Interface mutations in a minibinder against a Thermococcus RNA-binding protein

Target sequence, from a Thermococcus RNA-binding protein: MVVLVITCPPGREGDAILELEWALKRVRVRGTDWRGVLTAETPMSKEDAIKNLLSFETQALQRVVPLDTIVSADYDAIREEVLKLMKGKEGAFAVRARVRGNKRLSARELEIKLGSEIVEAFGLPVNLSDPDWTVVVEVFGKKAYVGALGRREMMKFEVKE

Starting minibinder sequence: MYREELNALMAKVEAAKTFKEHDAAWNELLKYVDDNGGFNDKDAKKLYGFYIRHKRMKREAEQ

In silico complex, binder last:
């Protein structure tokens, strides 16, 4: 099972939903309060979801970020999940966070605190520009989408008009 | 200006000798970074170290 955060051009959400539904098996796509931002869930593995999206001819997708889970938008819940995901991993890491609709969490604060936790727990080196692993935290109000991505797992597409 | 201000704030954290001093400097630094859009690899290592020290000092002060 994989959860996804998707961006598309504002106003193209309907097209993006259809493309996600065509490319992914048993996918549930939802809009958000933010234009051009969608979320999705599918029982497919992350690997299979990536393969299907890369083989499908999309027109309305800009970015697709395959993530691992949804937790409450609470620092301790996010921290617990990040440490579980990074346990046993090797190589350099980066933490990238984005916060929408939440006044209690800050993206920069999340990046600093979670990065400190990874160094303290696992001793991994940080490399923000060229990491082996990217920890992604996307906060939408009361929920946080969390994942650890290997190289080239964040998908970018050319939008067609 | 961003680099100069960031360096000055980091130096305040490094110079702090009590938890009260460290906590004040750390919170000022964190707000500045948050307001001004981020940090690079070199700064990340320092910021991580500052936060790790902050957590330890806070625990000790609460005992």
């Amino acid at each position: 099972m994989v959860v996804l955060v998707i961006t598309c051009p504002p106003g193209r959400e309907g097209d993006a939903i259809l493309e996600l539904e065509w490319a992914l098996k048993r996918v549930r796509v939802r809009g958000t309060d933010w234009r051009g931002v969608l979320t999705a869930e599918t029982p497919m593995s992350k690997e299979d979801a990536i393969k299907n999206l890369l083989s499908f001819e999309t027109q309305a997708l800009q970015r697709v970020v395959p993530l691992d889970t949804i937790v409450s938008a609470d620092y301790d819940a996010i921290r617990e999940e990040v440490l579980k995901l990074m346990k046993g991993k090797e190589g350099a890491f980066a933490v990238r966070a984005r916060v929408r609709g939440n006044k209690r969490l800050s993206a920069r604060e999340l990046e600093i605190k979670l990065g400190s936790e990874i160094v303290e727990a696992f001793g991994l080196p940080v490399n923000l520009s060229d990491p082996d692993w990217t920890v992604v935290v996307e906060v939408f109000g009361k929920k946080a989408y969390v994942g650890a991505l290997g190289r080239r797992e964040m998908m970018k597409f050319e939008v067609k008009e | 200006m961003y680099r100069e201000e960031l360096n000055a704030l980091m130096a305040k954290v490094e110079a702090a000798k009590t938890f009260k001093e460290h906590d004040a400097a750390w919170n000022e630094l964190l707000k500045y970074v948050d307001d001004n859009g981020g940090f690079n690899d070199k700064d990340a290592k320092k910021l991580y170290g500052f936060y790790i020290r902050h957590k330890r000092m806070k625990r000790e002060a609460e005992q």

The site comprises a target helix, contacted from Arg108 to Glu120, together with Ser106, strand residue Phe93 and a loop bearing Val126, Asn127 and Leu128. Phe93, Ile112, Val119, Val126 and Leu128 provide nonpolar surface, with charged residues toward both ends of the helix. The binder meets this site with its second and third helices and the loop between them.

All structures and outcomes here are computed predictions rather than measurements. Each trial applies mutations to the best design so far, called the incumbent, and is compared with it.

Trial 1. The interaction made by the D41L/Y51D variant is predicted to lose much of the starting design's strength. In the binder's third helix, Asp41 hydrogen-bonds to the backbone of target Leu128, whereas leucine can only rest against Val126 and Leu128. Binder Asp51 gains a hydrogen bond to target Ser116 but gives up the tyrosine's contact with Lys113. Either change could be costly, and the starting design remains the incumbent.

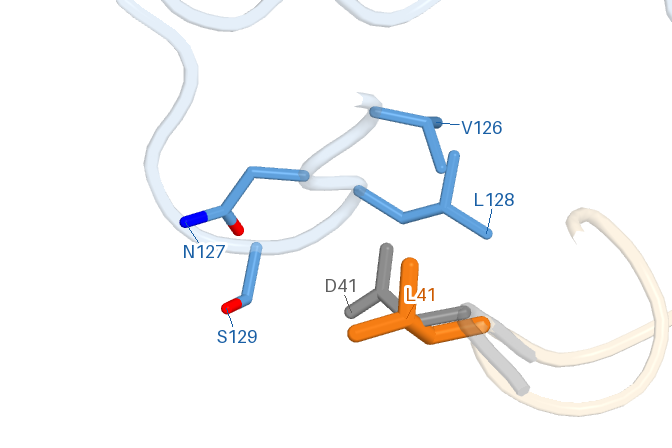
D41L beside target Val126, Asn127 and Leu128, with the old side chain gray, the new one orange and target residues blue. The close-ups each come from a single predicted structure, whose polar contacts are dashed; the text counts only contacts that most of the models share.

Trial 2. The Y51H/K55D variant is expected to show far weaker binding than the incumbent. Binder Lys55, in the third helix, forms salt bridges with target Glu117 and Glu120, and aspartate would probably be repelled by that acidic pair. Histidine also shrinks the ring lying against target Lys113 and Ser116. The variant cannot be placed reliably, so these explanations rest on the old contacts.

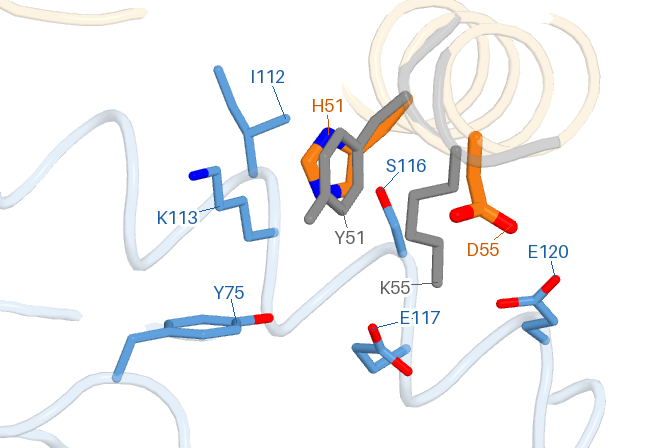
Y51H and K55D laid onto the incumbent's pose, near target Lys113, Ser116, Glu117 and Glu120.

Trial 3. The D34W/Y48S variant is predicted to bind the target much worse, and its position is uncertain. Binder Tyr48 reaches from the third helix across target Phe93, Ile112, Gly115, Ser116, Val119 and Val126, a surface that serine is presumably too small to cover. In the second helix, tryptophan replaces an aspartate that hydrogen-bonds to target Ser106.

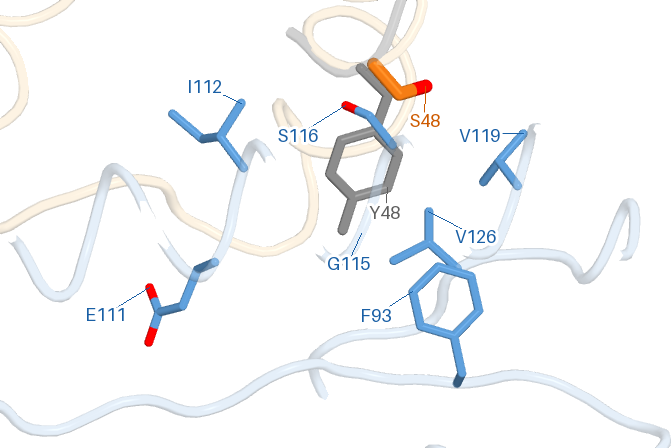
Y48S laid onto the incumbent's pose, among target Phe93, Ile112, Gly115, Val119 and Val126.

Trial 4. With the incumbent as the baseline, V33A/N40F/Y48Q sharply lowers predicted affinity. Binder Val33 only grazes target Arg108 and Ile112, and loop residue Asn40 is equally peripheral at target Leu128. Exchanging the broadly engaged Tyr48 ring for a flexible, polar glutamine is the likeliest cause, although no dependable arrangement of the complex emerges.

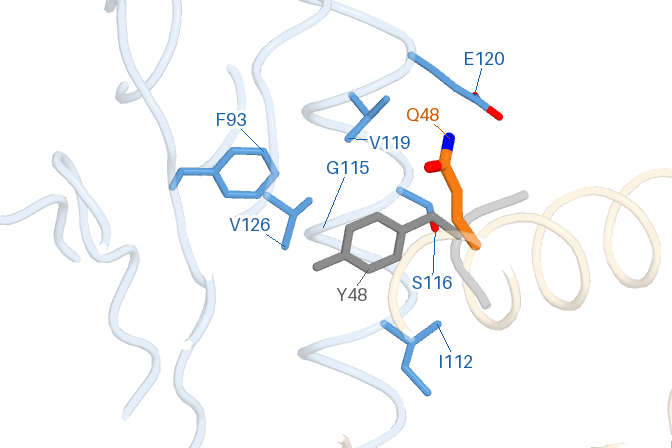
Y48Q among target Phe93, Ile112, Ser116, Val119 and Val126.

Trial 5. The modelled interaction of the G37L/A44Q variant loses considerable strength against the incumbent. Binder loop residue Gly37 lies just within reach of target Arg108, and Ala44, in the third helix, sits against target Val126. Leucine may restrict the loop and glutamine may crowd the valine, but the new contacts cannot be assigned.

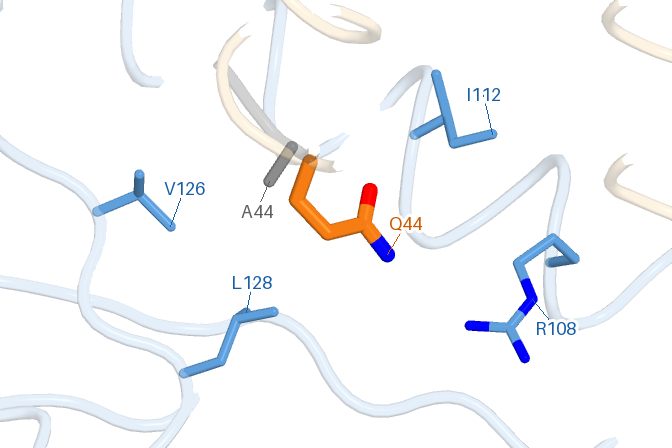
A44Q with target Arg108, Ile112, Val126 and Leu128.

Trial 6. The L47I/Y48S/R56E variant is expected to bind far more weakly than the incumbent, and it has no well-defined placement. Binder Leu47 contacts target Ile112, while Arg56 has no consistent partner. As in trial 3, serine removes the ring at position 48, which suggests a shared cause without clearing the other mutations.

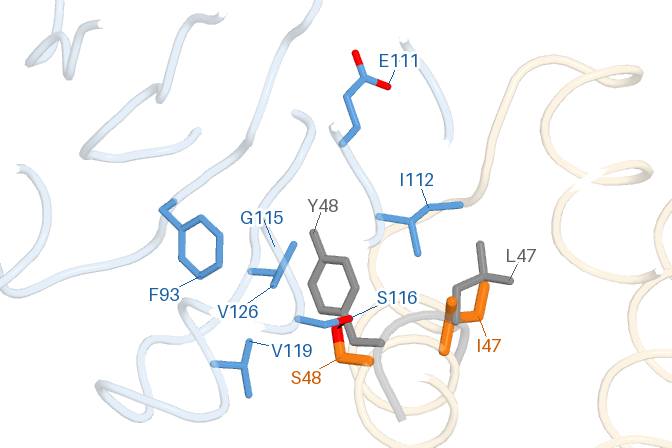
Y48S and L47I near target Phe93, Ile112, Gly115 and Val126.

Trial 7. The V33I/Y51G variant is predicted to bind the target better, and it becomes the incumbent. The extra carbon of binder Ile33 turns a glancing contact with target Arg108 into packing. Gly51 surrenders the tyrosine's contact with target Lys113 and scarcely reaches Ser116, yet binder Leu30 now meets target Ile112 and binder Ile52 meets Ser116. Removing the bulky ring may let the helices settle together, though its effect cannot be separated from that of V33I. The gain comes despite binder Lys55 approaching the similarly charged target Arg79.

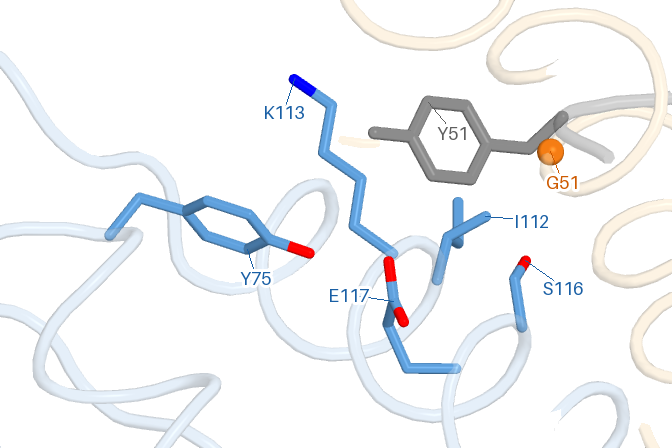
Y51G facing target Ile112, Lys113, Ser116 and Glu117.

Trial 8. Relative to the new incumbent, D34S/K45V/Y48F raises computed affinity, and all three mutations are carried forward. Binder Ser34 keeps the hydrogen bond to target Ser106 while dropping the contact with Arg108, and Val45, in the third helix, engages target Val126 less than lysine does. Phe48 preserves the tyrosine's contacts, including the backbone hydrogen bond to target Ser116, suggesting that the ring matters more than its hydroxyl. The contacts do not explain the gain itself.

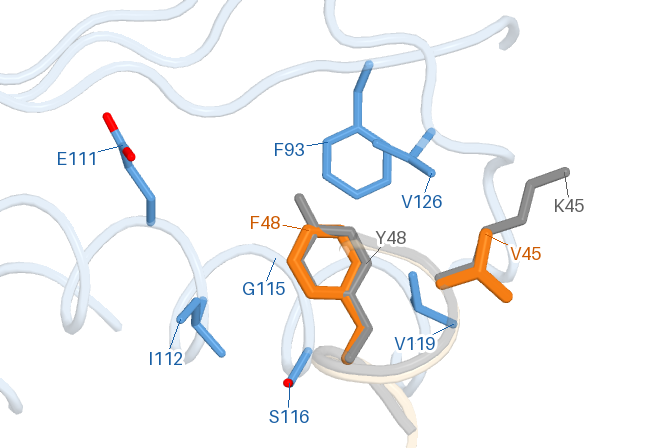
Y48F and K45V with target Phe93, Ile112, Ser116, Val119 and Val126.

Trial 9. The interaction made by the F39Y/D41N/F48Y variant gains predicted strength, making it the incumbent. In the binder loop, Tyr39 stays against target Ile112 and Leu128 and adds a hydrogen bond to Glu111. Binder Asn41, whose amide can both donate and accept, bonds to the backbone of target Val126 as well as Leu128. Restoring Tyr48 leaves that position's contacts unchanged, so the new hydrogen bonds are a plausible source of the improvement.

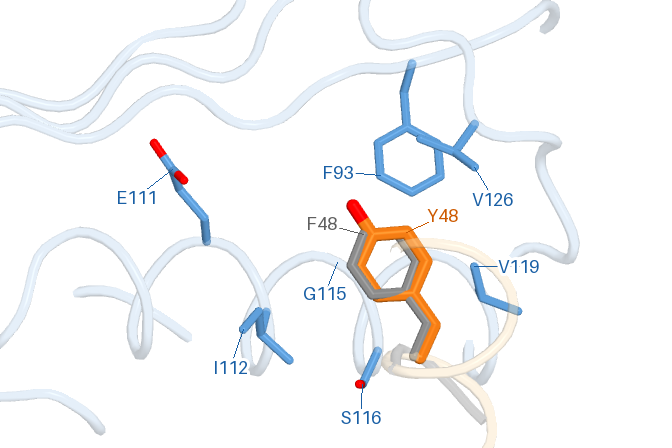
F48Y among target Phe93, Ile112, Gly115, Val119 and Val126.

Trial 10. The L47I/I52M variant is expected to show much weaker binding than the incumbent. Binder Ile47 still touches target Ile112, and Met52 retains Val119 and Glu120 but loses Ser116. Farther away, binder Tyr39 loses its bond to target Glu111, and Asn41 trades target Val126 for Asn127. These conservative changes in side-chain shape may shift the third helix enough to disturb distant hydrogen bonds.

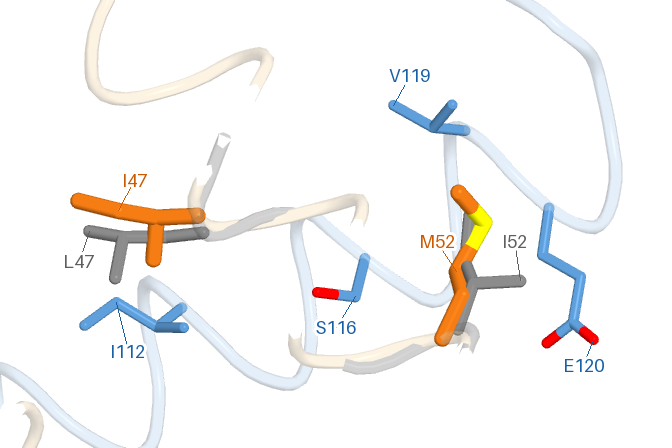
I52M and L47I against target Ile112, Ser116, Val119 and Glu120.

Trial 11. The L47A/I52A variant binds far worse in the prediction. Binder Ala47 still reaches target Ile112 and Ala52 reaches Val119 and Glu120, but methyl groups presumably bury less surface. Binder Asn41 also loses its hold on target Val126. New contacts, including a hydrogen bond from binder Tyr48 to the backbone of target Val95, apparently do not compensate.

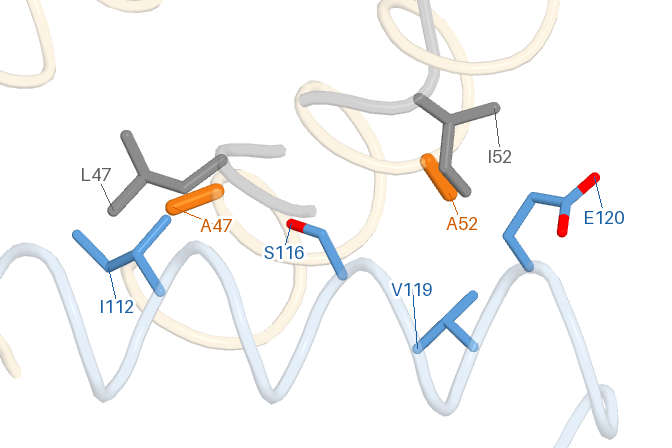
I52A and L47A opposite target Ile112, Ser116, Val119 and Glu120.

Trial 12. Against the incumbent, L30W/Y48R/G51R greatly lowers modelled affinity and leaves the binding geometry unresolved. Tryptophan may be too large where binder Leu30, in the second helix, meets target Glu109 and Ile112. The arginines would bring charge to the largely nonpolar surface under Tyr48 and bulk to the space beside target Ser116.

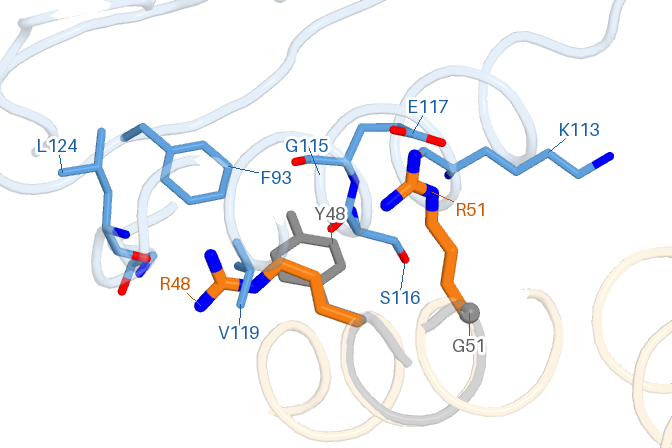
Y48R and G51R laid onto the incumbent's pose, near target Phe93, Lys113, Ser116 and Val119.

Trial 13. The interaction of the L30R/S34A/K55R variant is predicted to weaken greatly, with no trustworthy bound structure. Binder Arg30 puts a charge where leucine meets target Ile112, and Ala34 lacks the hydroxyl for bonding to target Ser106. Arg55 keeps the charge suited to target Glu117 and Glu120, so it is the least obvious suspect.

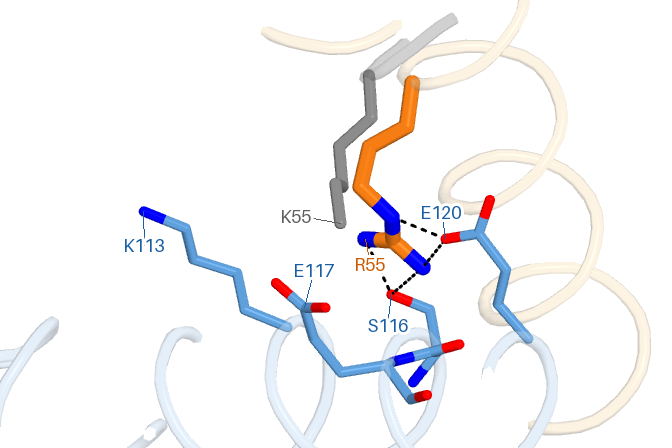
K55R near target Lys113, Ser116, Glu117 and Glu120.

Trial 14. The N41Y/Y48L/G51S variant is expected to bind much more weakly than the incumbent. Binder Leu48 keeps target Ile112, Gly115 and Ser116 but no longer reaches Phe93, Val119 or Val126, suggesting that hydrophobicity alone cannot replace the ring. Binder Tyr41 bonds to the backbone of target Val126 but not Leu128. Ser51 adds a hydrogen bond to target Ser116, while binder Leu30 and Ile33 both come away from Ile112.

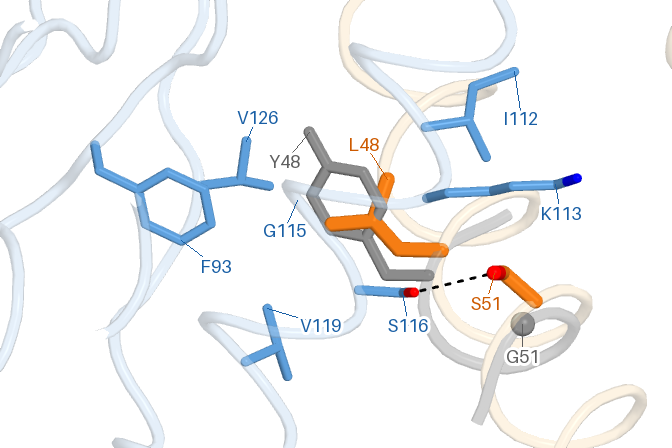
Y48L and G51S with target Phe93, Ile112, Ser116, Val119 and Val126.

Trial 15. The S34E/A44Y/V45Q variant is predicted to bind the target worse. Binder Glu34 exchanges the hydrogen bond to target Ser106 for a salt bridge with Arg108. Tyr44 stays on target Val126, and Gln45 makes no lasting contact. Binder Trp26 gains a hydrogen bond to target Glu109, but Leu30 and Ile33 leave target Ile112 and Asn41 loses its bond to Val126. The larger side chains may displace the binder from its nonpolar footing.

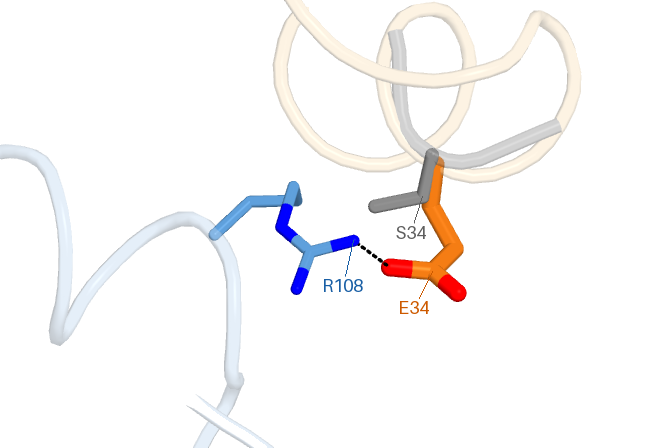
S34E beside target Arg108, with the incumbent laid onto the variant's pose.

Trial 16. With the incumbent as the baseline, Y48L/G51H/I52N lowers computed affinity by a wide margin. Besides removing the ring at position 48, it returns bulk to position 51 and puts a polar amide where binder Ile52 lies against target Ser116, Val119 and Glu120. Each could contribute, but the modelled complex is too uncertain to distinguish them.

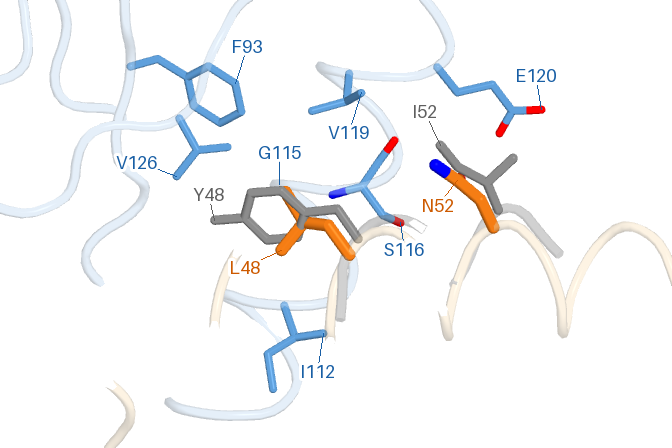
Y48L and I52N near target Phe93, Ser116, Val119 and Glu120.

Trial 17. The interaction made by the S34E/Y39H/Y48S variant loses much of the incumbent's predicted strength, and its orientation is in doubt. Serine again removes the central ring. Binder His39 may be too short to reach target Glu111 while covering Ile112 and Leu128, and Glu34 may forfeit the bond to target Ser106, as in trial 15.

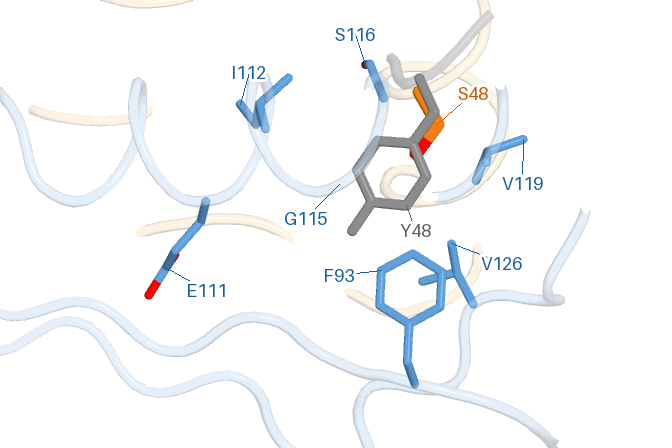
Y48S among target Phe93, Ile112, Gly115, Val119 and Val126.

The best design overall is the trial 9 variant: MYREELNALMAKVEAAKTFKEHDAAWNELLKYISDNGGYNNKDAVKLYGFGIRHKRMKREAEQ

It carries V33I, D34S, F39Y, D41N, K45V and Y51G, has a confidently modelled interface, and is predicted to bind far better than the starting design.

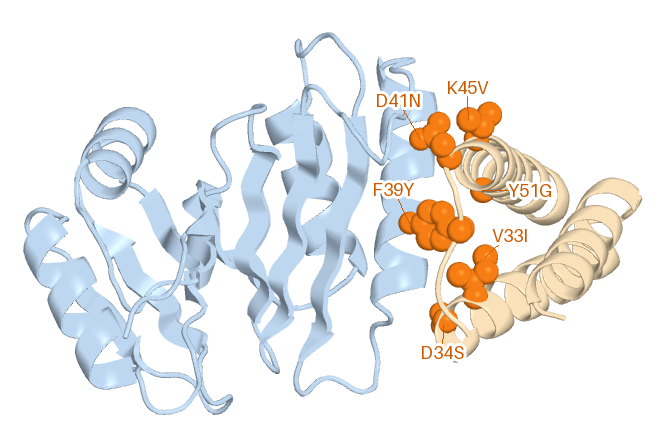
The final complex, with the target pale blue, the binder pale orange and side chains that differ from the start as orange spheres.

Because every trial combines mutations, preferences at single positions are inferences. The predictions most consistently favor tyrosine or phenylalanine at binder position 48, lying over target Gly115 and reaching Phe93, Val119 and Val126. Around it they favor nonpolar cover for target Ile112 from binder Trp26, Leu30, Ile33 and Leu47, with Ile52 against target Val119. Small residues, alanine at 44 and glycine at 51, appear to allow a close fit.

At the edges, the predictions favor binder Ser34 for target Ser106, Tyr39 for target Glu111, Asn41 for the target backbone at Val126 and Leu128, and Lys55 for target Glu117 and Glu120. They disfavor nonaromatic residues at binder position 48, added bulk at 30, 44 or 51, reshaped or shortened side chains at 47 and 52 together, and negative charge at 55.